# Mutating a helical minibinder against a Methylibium cupin

The target is a cupin domain-containing protein from an unclassified Methylibium, possibly just one domain of the full protein.

Target sequence: MSGDPRFETLNHYTDPSGQFFSGTWSGGVGAWRVAYADHEEEFCQLLEGEVLLTDADGAQTRLKAGDAFVVPGGYEGVWENLTPVKKLYAIMILKETP

Starting binder, 89 residues: SYEERLALAKEAQRLLIAAAKIIKEEAEKSESLEYLQDLQNRLQYVMNRFSKSIVDFEDDPEVAELYAEFAKAYKEAKIAIFHRMAEVQ

Here is the predicted structure of the unmutated complex.
């Protein structure tokens, strides 16, 4: 296996209420599960690379640089970097569950 | 054997659940944005290791239960890190 996939998150902005976060993330080739809390939502735009998302029911979505998408609250699936990936993110984490 | 590999996977899974809970505790007491960002990276490696530990054993019901427990601890740690980052910035 060439190289460590090194996950790196740089959070560049946090709003005054502490519920909205924005930054960048990068990771090498690999696949892992993702799990989002019910009160956690993430907007992403891929800056570099390609991703395959597999939902819990097996539905797959392929994404490439330039694509934007939302990971909704409660999402569970498998995130696969088909290449090294860099993305822009914005995350809302509510302090009170609706 | 399969049974031996499964037992080792479950032991690893229990340790990774504990690691996620420790990361949550470390986040809650941290005063350092840099350390909190390191904890984010560590938490992601913990999920990567957990994901690999499941691959050959997805049909085992205890593995499913351990993942459910892990997913809860993982989400709590992730939220704790972000909330603490907001407090210390």
């Amino acid at each position: 296996m060439s190289g460590d996939p090194r996950f790196e998150t740089l959070n560049h902005y946090t709003d005054p209420s502490g519920q909205f976060f924005s930054g960048t993330w990068s990771g090498g080739v690999g696949a892992w599960r993702v799990a989002y809390a019910d009160h956690e939502e993430e907007f992403c735009q891929l800056l570099e690379g390609e991703v395959l998302l597999t939902d819990a029911d097996g539905a797959q979505t392929r994404l490439k640089a330039g694509d934007a998408f939302v990971v909704p609250g409660g999402y569970e699936g498998v995130w696969e970097n088909l290449t090294p990936v860099k993305k822009l993110y914005a995350i809302m984490i509510l302090k009170e569950t609706p | 054997s399969y049974e031996e590999r499964l037992a080792l996977a479950k032991e690893a899974q229990r340790l990774l659940i504990a690691a996620a809970k420790i990361i949550k505790e470390e986040a809650e007491k941290s005063e350092s944005l840099e350390y909190l960002q390191d904890l984010q990276n560590r938490l992601q490696y913990v999920m990567n290791r957990f994901s690999k530990s499941i691959v050959d054993f997805e049909d085992d019901p205890e593995v499913a239960e351990l993942y459910a427990e892990f997913a809860k601890a993982y989400k709590e740690a992730k939220i704790a890190i972000f909330h603490r980052m907001a407090e210390v910035q």

The site spans strands and loops, mixing hydrophobic side chains (Phe7, Phe21, Trp32, Ile93) with charged ones (Arg33, Glu40, Glu76). The binder meets it mainly through helices 2 and 3. Every structure and effect described here comes from computer prediction rather than measurement.

Mutations always refer to the binder, and each mutant is compared with the working design, the best one so far.

## Gln44 to Phe, Ser51 to Asp

What happens when helix 2 takes an aromatic ring and an acid?

Result: Predicted binding is greatly reduced. Phe44 packs on the target's Pro5, Phe7 and Trp32 but loses glutamine's hydrogen bond to Trp25. Asp51 forms a salt bridge with the target's Arg33 in place of serine's hydrogen bond to its backbone. The binder shifts, and either mutation could be responsible.

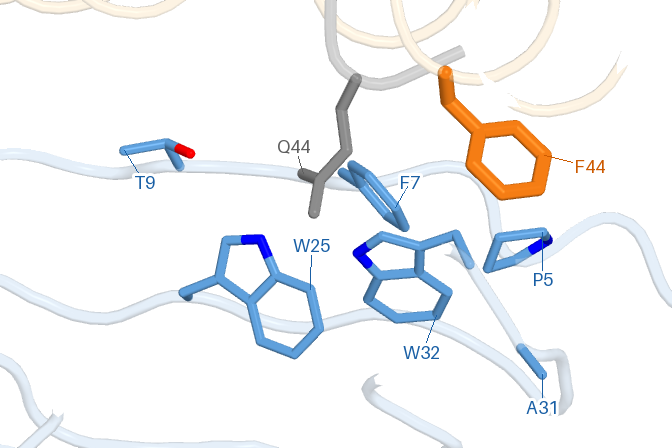
Gln44 to Phe near the target's Phe7, Trp25 and Trp32, with the old side chain gray, the new one orange and target residues blue. These views use one predicted model apiece and draw its polar contacts as dashes; the text counts only contacts that most of the models share.

## Tyr67 to Val

How does a small, branched residue fare here on helix 3?

Result: The mutation is computed to be unfavorable. Tyrosine rests against the target's Arg33, while valine only grazes it, suggesting that this position needs reach.

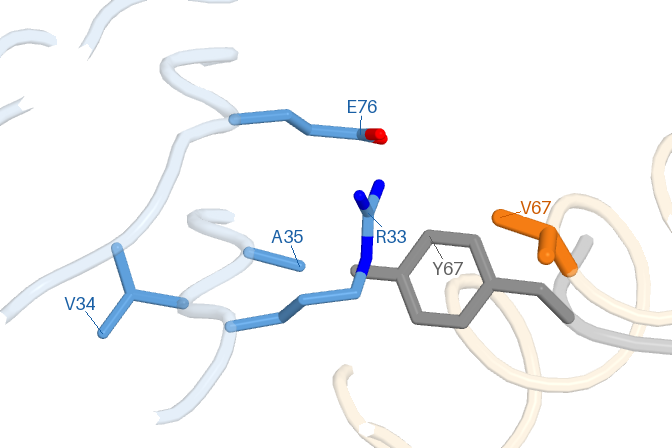
Tyr67 to Val beside the target's Arg33, Ala35 and Glu76.

## Lys78 to Gly, Ile79 to His

What comes of changing these neighbors on helix 3?

Result: Predicted binding is sharply reduced. Glycine gives up lysine's salt bridge to the target's Glu40 and hydrogen bond to the Ala35 backbone. His79 hydrogen-bonds to Glu40 and keeps isoleucine's packing on Ile93, though not on His39. The binder also moves; the lost charge pair is a plausible cause, but is not tested alone here.

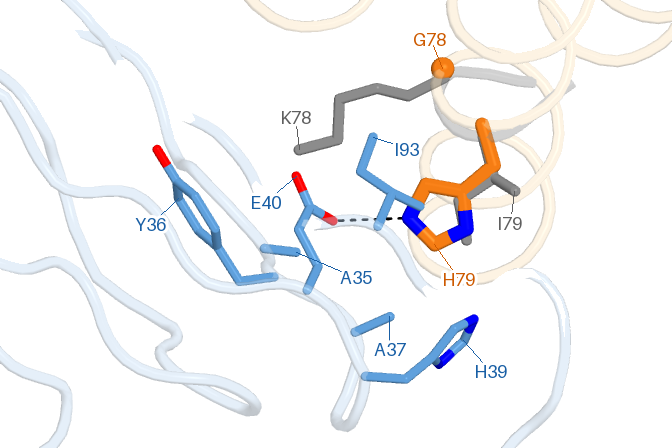
Lys78 to Gly and Ile79 to His near the target's His39, Glu40 and Ile93.

## Ser51 to Phe

Does a large ring suit this spot on helix 2?

Result: It is computed to be strongly unfavorable. Phe51 lies against the target's Arg33, but serine's backbone hydrogen bond and packing on Trp32 disappear. The binder settles differently, as though the ring cannot fit where serine sits.

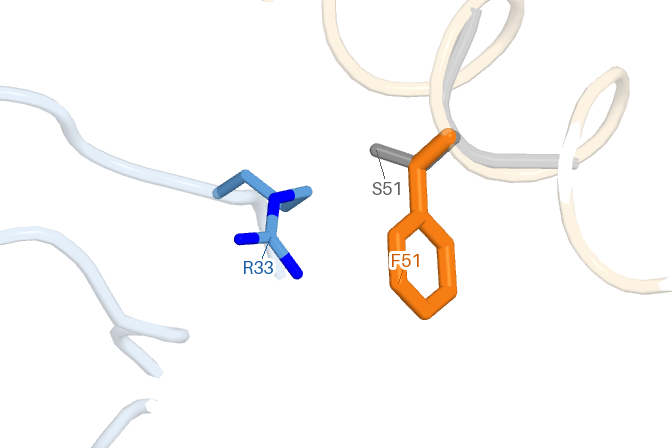
Ser51 to Phe beside the target's Arg33, with the old binder overlaid on the new pose.

## Lys78 to Asp, Gln89 to Thr

What follows from reversing a helix 3 charge and shortening a residue at the binder's end?

Result: Predicted binding is reduced by a wide margin. Asp78 puts a negative charge near the target's Glu40, probably turning attraction into repulsion. Thr89 also loses most of glutamine's contact with the target's Thr14, so the cost may be shared.

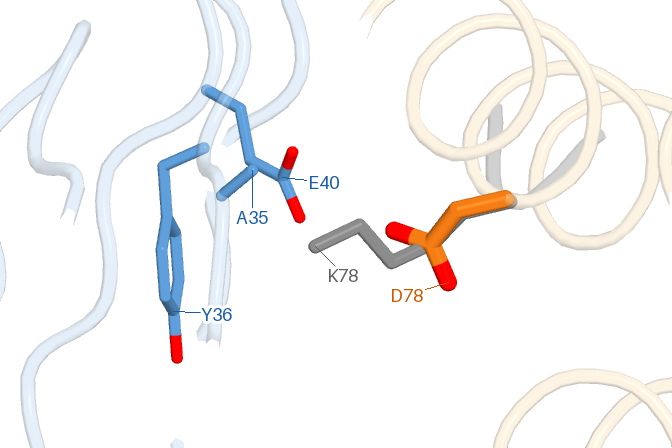
Lys78 to Asp near the target's Ala35, Tyr36 and Glu40.

## Asn48 to Val

How does helix 2 respond when an amide becomes a hydrocarbon?

Result: Predicted binding is improved. Asparagine packs on the target's Phe7, and valine reaches both Phe7 and Trp32. A nonpolar side chain likely suits these rings better, even though the binder's Asn41 loses its hydrogen bond to the target's Thr9 backbone. This mutant becomes the working design.

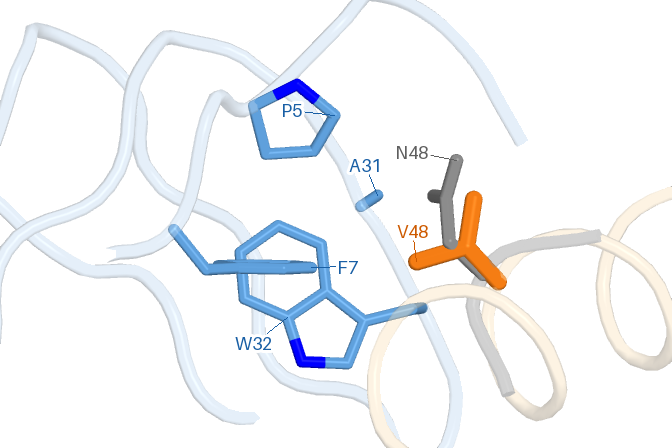
Asn48 to Val beside the target's Phe7 and Trp32.

## Glu58 to Asp

Does shortening an acid in a binder loop matter?

Result: Predicted binding is essentially unchanged. Glutamate only brushes the target's Arg33 and aspartate makes no lasting contact, so little seems to be at stake. Glu58 stays.

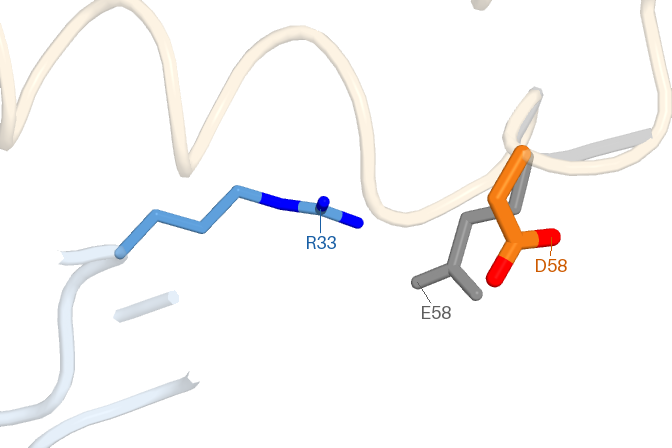
Glu58 to Asp near the target's Arg33.

## Gln44 to Val, Lys75 to Thr

What do shorter, branched residues do on helices 2 and 3?

Result: Together they are computed to be highly unfavorable. Val44 packs on the target's Phe7 and Trp32 but cannot make glutamine's hydrogen bonds to Thr9 and Trp25. Thr75 still touches the target's Ala35 and Tyr36, while losing Ala37 and the salt bridge to Glu76. Either polar loss could matter, as could the binder's Tyr45 letting go of the target's Arg6 and Phe7.

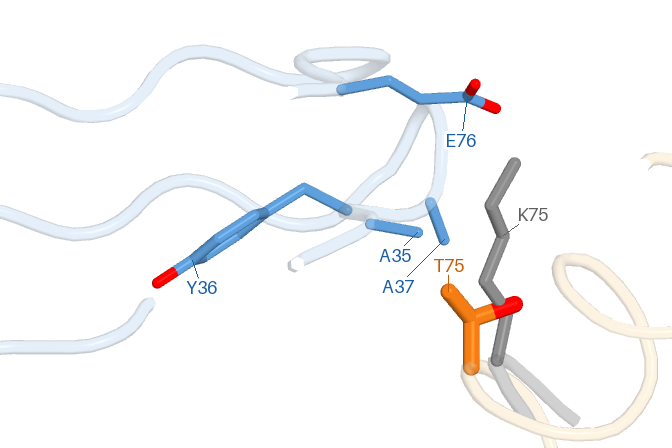
Lys75 to Thr beside the target's Ala35, Tyr36, Ala37 and Glu76.

## Lys78 to Tyr

Can an aromatic residue stand in for this lysine?

Result: Predicted binding is heavily reduced. The mutant's placement is too uncertain to describe new contacts. Like glycine and aspartate, tyrosine lacks a positive charge to pair with the target's Glu40, which may explain why all these mutants suffer.

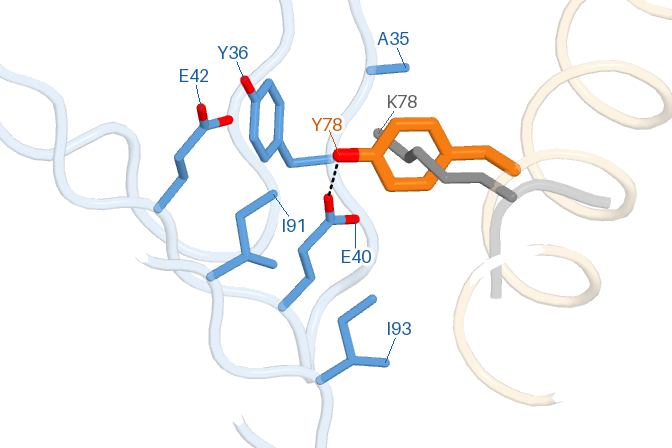
Lys78 to Tyr, in an uncertain pose, near the target's Tyr36, Glu40 and Glu42.

## Tyr67 to Trp, His83 to Phe

What is the effect of exchanging two rings on helix 3?

Result: The pair is computed to be favorable. Trp67 keeps tyrosine's packing on the target's Arg33, extends to Ala35 and hydrogen-bonds to Glu76. Phe83 meets the target's Ile93 and Lys95 just as histidine does, but with a less polar surface. Either could supply the gain, and both join Val48 in the working design.

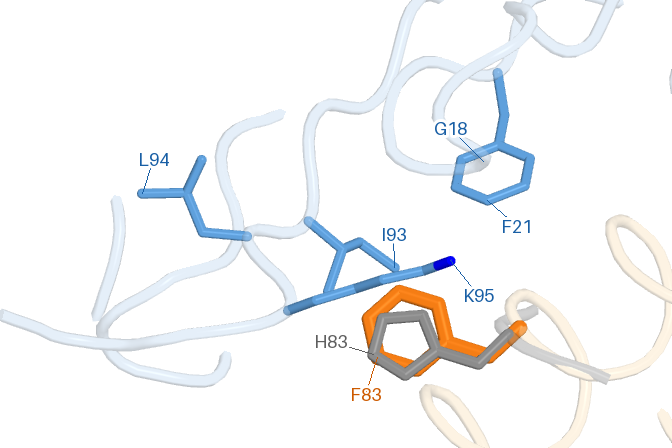
His83 to Phe beside the target's Phe21, Ile93 and Lys95.

## Ser51 to Tyr

How does a ring bearing a hydroxyl compare with serine?

Result: Predicted binding is reduced. Tyr51 keeps contact with the target's Trp32 and Arg33 and adds Ala31 and Val78. However, like aspartate and phenylalanine, it loses the hydrogen bond to the Arg33 backbone, which appears to be worth more than extra packing.

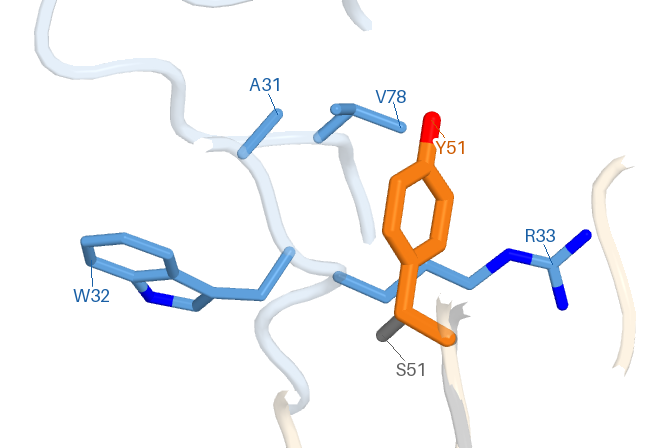
Ser51 to Tyr among the target's Ala31, Trp32, Arg33 and Val78.

## Gln37 to Glu

Does adding a negative charge to helix 2 make a difference?

Result: The mutation is computed to be about neutral. Neither side chain engages the target consistently, which probably explains the tolerance. The working design keeps Gln37.

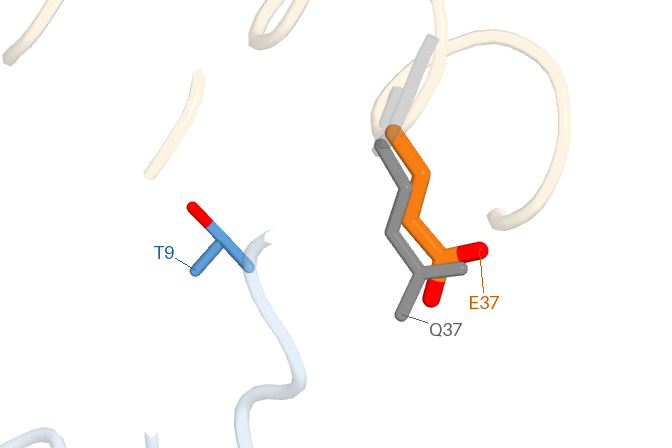
Gln37 to Glu near the target's Thr9.

## Phe83 to Tyr, Ala86 to Tyr

How do two tyrosines fare late in helix 3?

Result: This mutant is computed to be unfavorable. Tyr83 adds packing on the target's Phe21 and a hydrogen bond to the Ile93 backbone. Tyr86 trades alanine's Phe21 contact for the target's Thr14, Pro16 and Ser17, hydrogen-bonding to the Pro16 backbone. Meanwhile, the binder's Ile79 and Met85 lose the target's His39 and Asn11, respectively, so the added bulk may disturb the helix's fit.

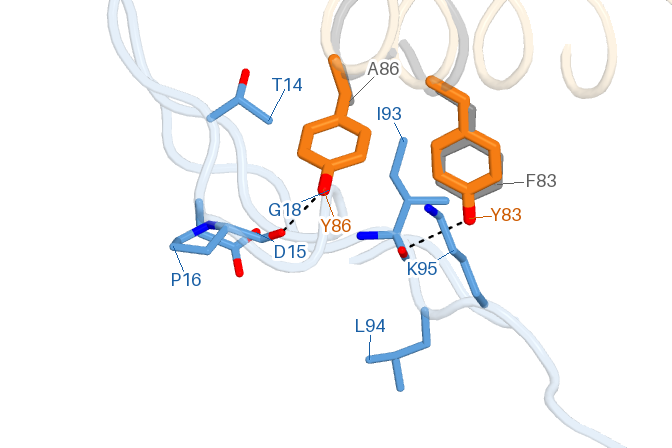
Phe83 to Tyr and Ala86 to Tyr near the target's Thr14, Pro16, Gly18 and Ile93.

## Gln40 to Tyr, Gln89 to His

What if glutamines on helix 2 and at the binder's end become rings?

Result: Predicted binding is roughly unchanged. Tyr40 packs on the target's Thr9 as glutamine does, while His89 loses a hydrogen bond to Thr14. New contacts between the binder's Gln37 and the target's Thr9, Leu10 and Asn11 may offset the losses. Neither mutation is kept.

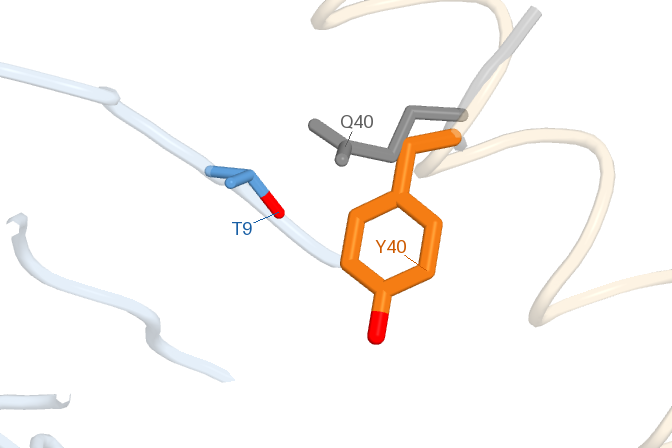
Gln40 to Tyr beside the target's Thr9.

## Gln40 to Leu, Ala71 to Tyr

What do leucine on helix 2 and tyrosine on helix 3 bring?

Result: Predicted binding is reduced with this pair. Leu40 maintains packing on the target's Thr9. Tyr71 packs on the target's Ala35 and Glu76, which alanine scarcely reaches, and hydrogen-bonds to Glu76. The binder's Trp67 loses those same partners, suggesting that the rings compete, although a cost from Leu40 cannot be excluded.

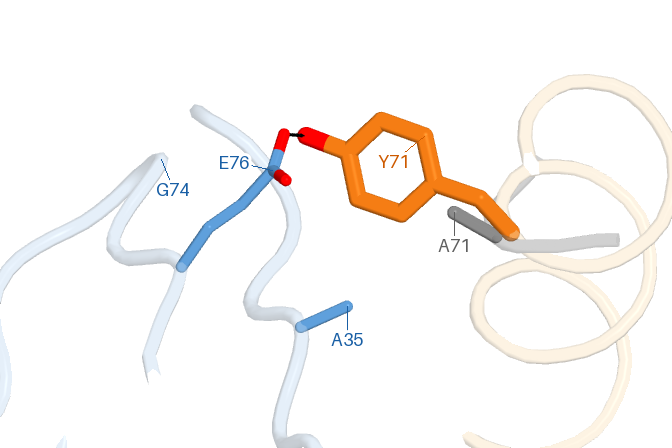
Ala71 to Tyr beside the target's Ala35 and Glu76.

## Ile79 to Phe, Phe82 to Glu

How does helix 3 handle a ring at one position and an acid at another?

Result: The combination is computed to be very unfavorable. Phe79 adds the target's Ala37 and Glu40 to isoleucine's contacts. Glu82 keeps the target's Phe21 but loses Ile91 and Ile93. Placing a charge against this hydrophobic patch is likely costly, though Phe79 may contribute too.

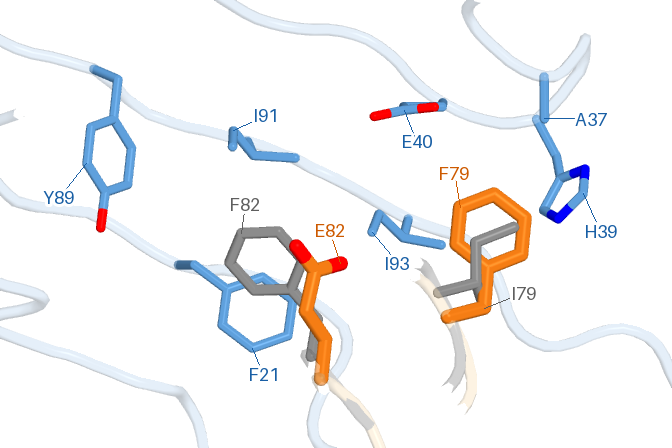
Ile79 to Phe and Phe82 to Glu near the target's Phe21, His39, Ile91 and Ile93.

## The final design

The best design carries Asn48 to Val, Tyr67 to Trp and His83 to Phe. Its interface is modelled with confidence, and predicted binding is greatly improved over the start.

Final sequence: SYEERLALAKEAQRLLIAAAKIIKEEAEKSESLEYLQDLQNRLQYVMVRFSKSIVDFEDDPEVAELWAEFAKAYKEAKIAIFFRMAEVQ

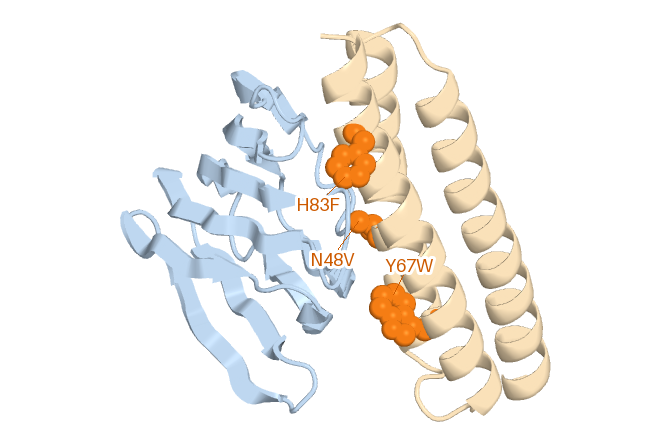
The final complex, with the target pale blue, the binder pale orange and the mutated side chains as orange spheres.

## What this target wants from a binder

On helix 2, the predictions favor nonpolar Val48 against the target's Phe7 and Trp32, and small Ser51 hydrogen-bonding to the Arg33 backbone. They also support keeping polar Gln44 by the target's Thr9 and Trp25, though it is only ever changed alongside another residue.

On helix 3, they favor positively charged Lys78 opposite the target's Glu40, and a large ring at binder position 67 over the target's Arg33. Paired mutations point to hydrophobic Ile79, Phe82 and Phe83 around the target's Ile93, and to long Lys75 along its Ala35 to Ala37 stretch.

The predictions argue against bulk at binder position 51 and losing the charge at 78, and more tentatively against an acid at 82 or tyrosines at 71 and 86. Conservative swaps at 37 and 58 make little difference. Extra contacts often fail to improve predicted binding when they displace existing ones.